# A minibinder at the strand edge of a lipase domain

A tryptophan stands out from a helix on this target, a lipase domain-containing protein from Obtectomera, offering a broad ring for a binder to lean on. Beside it runs a strand whose backbone is available for pairing. Every structure and binding effect described here is inferred by computation, and none has been observed experimentally.

Target sequence: MGYAGKVTREHGYVIPRITGLDPPGTLFEGAFAIHSGLDRTCAKFVDIVHTDLGSYGSTTSRGTIDIWPNYTGENSKQPGCPDGIFELFSREDLCSHDRSWGYFVEALASPTAFVAVGAANYSDWVTHGGDINRAIYLGDLTSTQARGNYYMRTNSKSPYALHAEGIKPNTNQARSRRNPFLTRFFQLF

Starting binder, 64 residues: MENLRIYLLPDHPKRGEPLSERVTEEVVKLLPDGSIVIFRVKDKLKVMVRKGNKVYSYEFKLPQ

The tryptophan is W101, on a target helix that also presents H97, D98 and F104. In the starting model, the binder's first strand pairs with target residues R17, T19 and L21. The loop that follows reaches H97 and D98, and the binder's helix lies over W101.

Each trial makes one or more substitutions in the template, the best design so far, and is ranked against it by predicted binding. Substitutions always refer to the binder.

## The paired strand and the helix over W101

Trial 1 combines L4F, R5W, D11Q and L19Y, and ranks far lower. The variant has no reliable placement on the target. In the template, binder L4 rests on target I15 and P16, R5 forms a salt bridge with target D140, D11 makes a backbone hydrogen bond to target H97, and L19 touches W101. With all these changed together, none can be singled out.

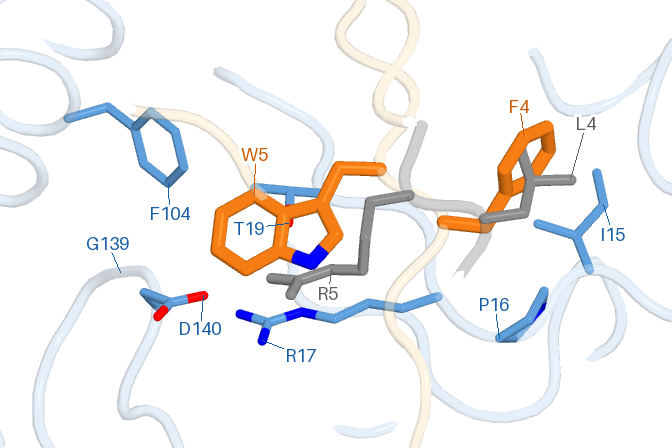
R5W and L4F near target I15, P16, R17 and D140, with old side chains gray, new ones orange and target residues blue. In every panel, a dashed line is a polar contact in that particular model; the discussion ignores those that don't recur across predictions.

Trial 2, V23R in the binder's helix, ranks higher and becomes the template. The valine packed against target W101, whereas the arginine makes no lasting contact. Binder L9 also loses target L21, L30 loses target L108, and R22 gives up its salt bridge to target D98. These losses do not explain the gain, but they show that a design can improve while touching less.

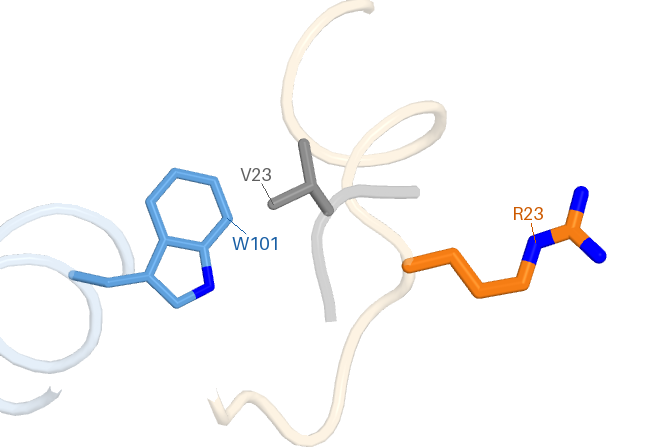
V23R beside target W101.

## The loop at H97 and the second strand

With D11P, trial 3 ranks far lower. The proline still lies against target H97, but the backbone hydrogen bond is gone, as is the neighboring bond from binder H12 to target D98. Proline has no amide hydrogen and restricts backbone angles, and either property could keep this loop from meeting its polar partners.

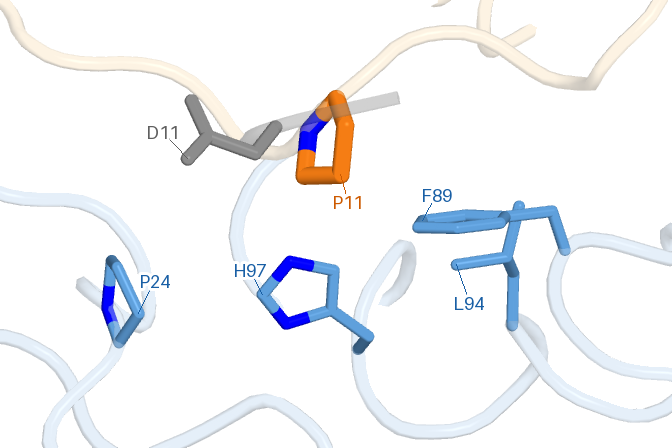
D11P with target H97, L94 and F89.

Trial 4 places R40P in the binder's second strand and ranks lower. The arginine's contact with target F28 disappears and the binder shifts. Its loop trades partners: P10 replaces D11 in bonding to target H97, and R15 replaces H12 at target D98. Proline fits poorly in most strands, so the cost may come from a disturbed sheet as well as the lost contact.

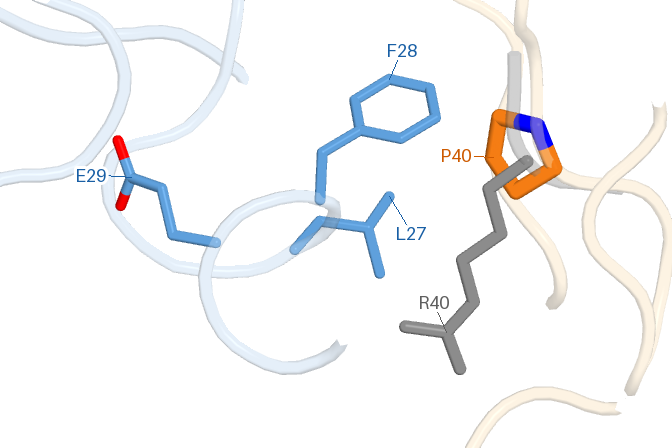
R40P near target L27, F28 and E29.

## Along the first strand

E2R, L9I, D11E and L30K together rank far lower in trial 5, with no dependable bound arrangement. In the template, binder E2 and L30 only graze the target, while L9 packs on W101 and D11 bonds to H97. The latter two are plausible suspects, although this combination cannot establish that.

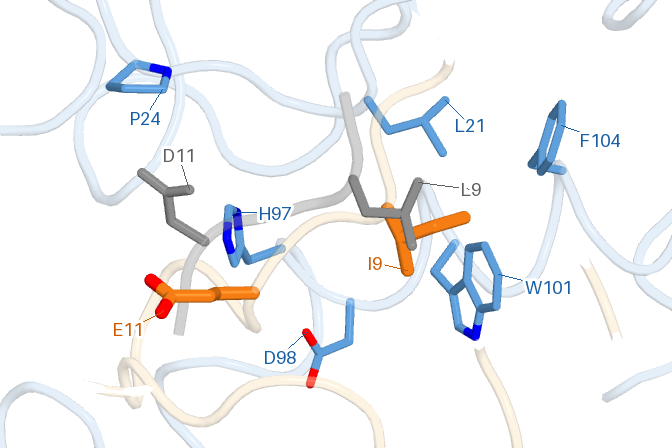
L9I and D11E, with the variant laid onto the earlier design's pose, near target L21, H97 and W101.

Trial 6 makes R5F alone and ranks far lower, leaving the binder's position uncertain. The arginine lay along target R17, despite their like charges, and formed a salt bridge with target D140. Phenylalanine can cover surface but offers a carboxylate no polar partner. This suggests that reaching D140 matters more than relieving the repulsion, and that R5W may have contributed to the result of trial 1.

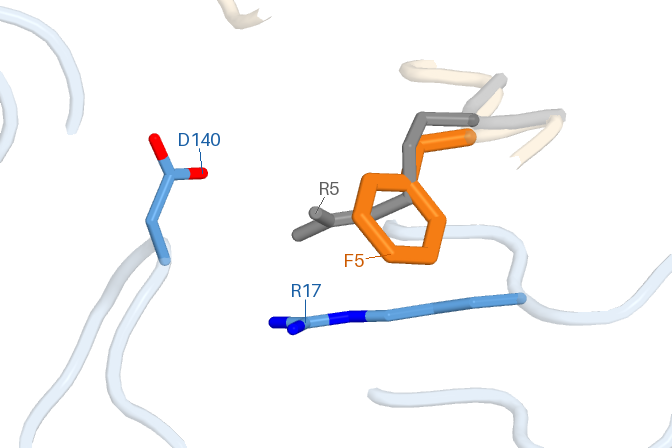
R5F beside target R17 and D140.

## The rim around F89

L19E, in trial 7, ranks about level and is not kept. This helix leucine was by now only brushing target W101, and the glutamate has no stable partner. Nearby, binder P13 and K14 leave target F89, P13 settles on target L94, and R15 takes over from H12 at target D98. The rim seems to allow several comparable arrangements.

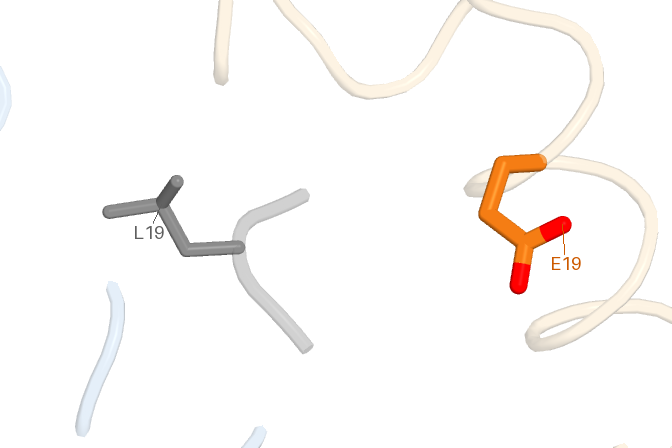
L19E, with the old binder laid onto the new pose and no target residue close enough to draw.

Trial 8, K14V, also leaves the ranking about unchanged, and the template stays. Both side chains pack against target F89 from the binder's loop. Lysine's hydrocarbon stem and valine's methyl groups apparently serve equally well, so charge seems to count for little here.

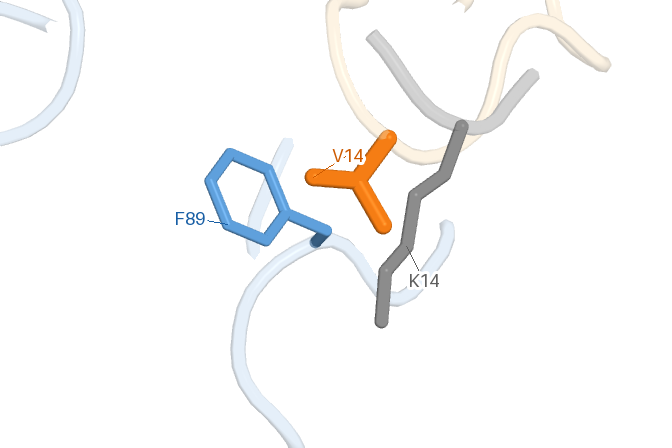
K14V next to target F89.

## The pocket at I18 and the charge at D98

Trial 9 brings together M1L, L8Q, R22Y and V27A, and ranks lower. Binder L8 sat among target M1, I18 and L38. Glutamine preserves the backbone pairing but keeps only M1 of that group, as might be expected of a polar amide in a greasy pocket. Binder position 1 retains target Y13, position 22 stays clear, and A27 still reaches target W101 and V105, though binder L31 loses target F104. L8Q is a likely cause, but it is not isolated.

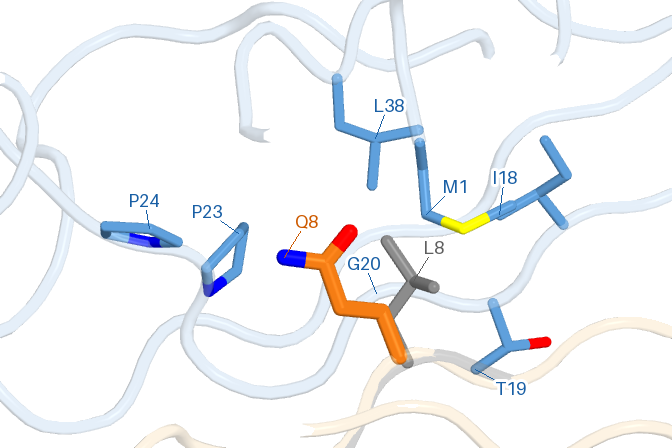
L8Q among target M1, I18 and L38.

The set M1L, H12K, P18D and K42G ranks higher in trial 10, and all four are carried into the template. Binder H12 had packed on target L94 and hydrogen-bonded to target D98; lysine instead forms a salt bridge with D98. Binder P10 now also touches D98, and D11 adds packing and hydrogen bonding at target H97, while P13 and K14 release target F89.

Binder L1 holds target Y13 as methionine did, D18 drops proline's faint contacts, and position 42 remains off the interface. The new charge pair is an appealing explanation, but this trial supports only the set as a whole.

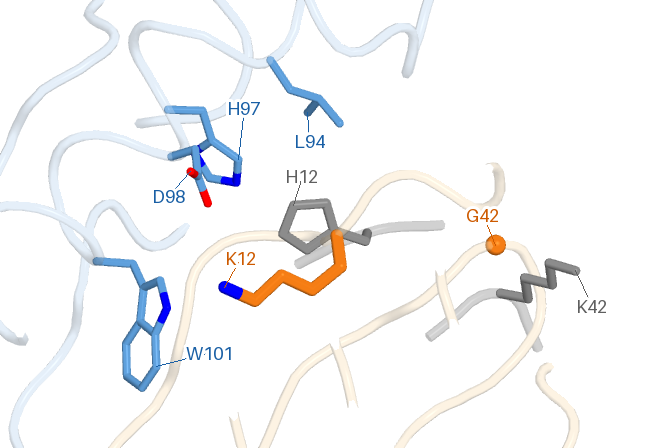
H12K and K42G, with target L94, H97, D98 and W101.

In trial 11, E2W, L8V, L9K and T24L rank far lower. The binder docks differently. Its K9 takes up target R17 and D140, formerly the partners of R5, while V8 loses its pairing with target T19 and L21. Binder W2 lands on target P24 and L27, and neither position 9 nor 24 touches W101 any longer. The strand appears to have slipped out of register, perhaps because a charge replaces the leucine that faced the tryptophan.

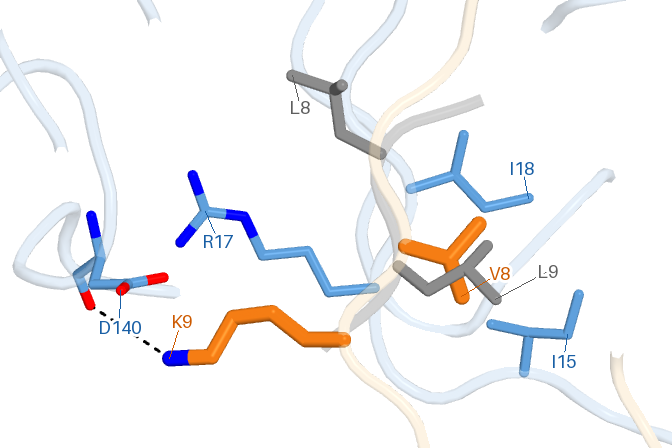
L8V and L9K, with the old binder laid onto the new pose, near target I15, R17, I18 and D140.

## The loop across H97 and D98

Trial 12 tries D11P on the current template, and it ranks lower. Proline keeps the packing against target H97 but none of the hydrogen bonding, and binder P10 loses target D98. In both backgrounds, simply touching the histidine seems a poor replacement for bonding to it.

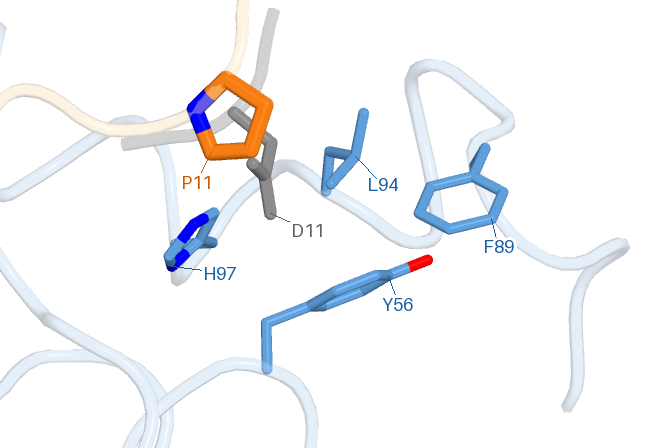
D11P near target Y56, F89, L94 and H97.

The single substitution K12I ranks lower in trial 13. Isoleucine cannot form the salt bridge with target D98 and finds no other steady partner. Binder D11 loses part of its hold on target H97, and T24 comes away from W101. Lysine is thus favored over isoleucine, probably because its charge pair also steadies the surrounding loop.

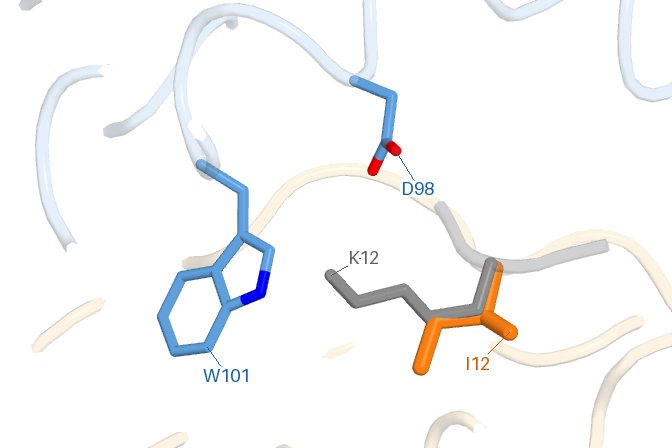
K12I beside target D98 and W101.

## From Y13 along the strand edge

Trial 14 reverts the first residue with L1M and ranks about the same, so leucine stays. Methionine still packs on target Y13, without the backbone hydrogen bond, and binder L4 gains target I15. Either hydrophobic side chain seems adequate, which makes M1L an unlikely source of the gain in trial 10.

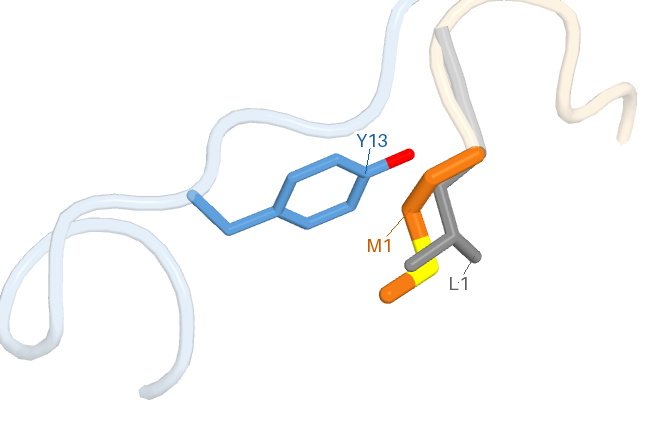
L1M against target Y13.

L8I, L9I, K12H and R50K rank lower as trial 15. Binder I8 keeps the strand pairing and target L38, but exchanges target M1 and I18 for L27 and F28. Binder I9 holds W101 and adds target L21. H12 fails to engage target D98, and position 50, in the third strand, stays away from the target. The missing salt bridge echoes trial 13, though the altered packing at position 8 may also cost something.

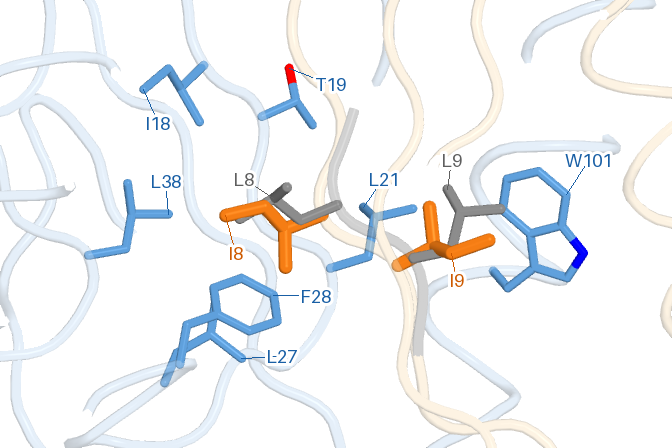
L8I and L9I among target I18, L21, L27, F28, L38 and W101.

Trial 16, with L1F, E2V, L8Y and L31A, ranks far lower. No trustworthy complex emerges. In the template, binder L1 holds target Y13, E2 makes only glancing contact, L8 fills its pocket, and L31 covers target F104 and L108. Tyrosine may crowd the pocket and alanine may be too short, but their effects cannot be separated from the rest.

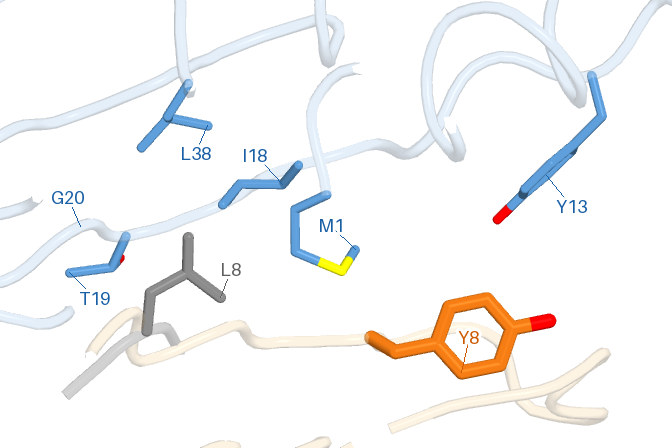
L8Y, with the variant laid onto the earlier design's pose, near target M1, I18 and L38.

For E2F, R5Q, L8V and P13M, trial 17 returns a lower rank. Binder Q5 hydrogen-bonds to target D140 in place of the salt bridge, and the shorter V8 retains target M1 but loses I18 and L38. Binder F2 has no steady contact, while position 13 keeps target R91 and trades L94 for S90. Hydrogen bonds from binder L1 to target Y13 and from D11 to target H97 are also lost. The cost may be shared among several substitutions.

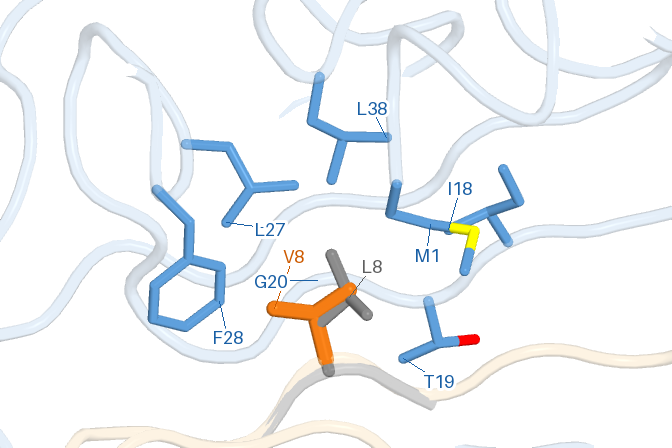
L8V with target M1, I18, T19 and L38.

Trial 18 makes L9P alone and ranks far lower. The leucine packed on target W101, but the proline ends up against target R17 in a different binding arrangement. Proline both removes the leucine's reach and constrains the end of the paired strand, and either could displace the binder.

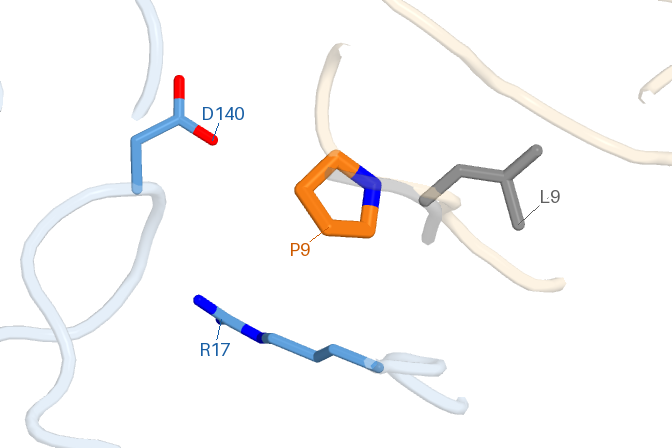
L9P, with the old binder laid onto the new pose, near target R17 and D140.

## The whole interface

The best design is the template from trial 10, carrying M1L, H12K, P18D, V23R and K42G. It ranks far higher than the starting binder, and its interface is predicted with confidence.

Final sequence: LENLRIYLLPDKPKRGEDLSERRTEEVVKLLPDGSIVIFRVGDKLKVMVRKGNKVYSYEFKLPQ

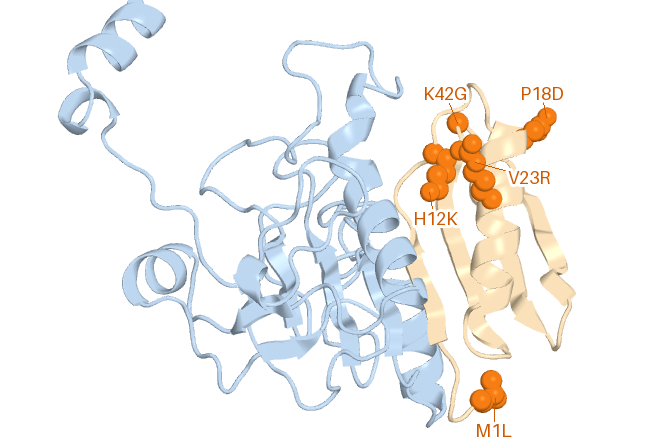
The final complex, with the target pale blue, the binder pale orange and side chains that differ from the start shown as orange spheres.

The predictions favor a binder whose strand pairs, through I6 and L8, with target R17, T19 and L21. Along it, they prefer arginine at position 5 for target D140, and leucine at position 9 for W101. Leucine also looks best at position 8, for the pocket of target M1, I18 and L38, although its replacements were all tried alongside other substitutions. Binder Y7, never varied, packs on target F104 and hydrogen-bonds to D140.

In the loop, the models favor aspartate at position 11, bonding to target H97, and lysine at position 12, paired with target D98. Binder P10, T24 and V27 complete the cover over W101, and L31 lies on target F104 and L108. Positions 1, 14 and 19 tolerate the substitutions tried there singly, and position 23 does better as arginine than as a valine touching W101.

The predictions disfavor proline at binder positions 9, 11 and 40, an aromatic ring at position 5, and a hydrophobic side chain such as isoleucine at position 12. Above all, they favor keeping the strand in register, with nonpolar side chains against W101 and the pocket, and positive charges facing the target's D98 and D140.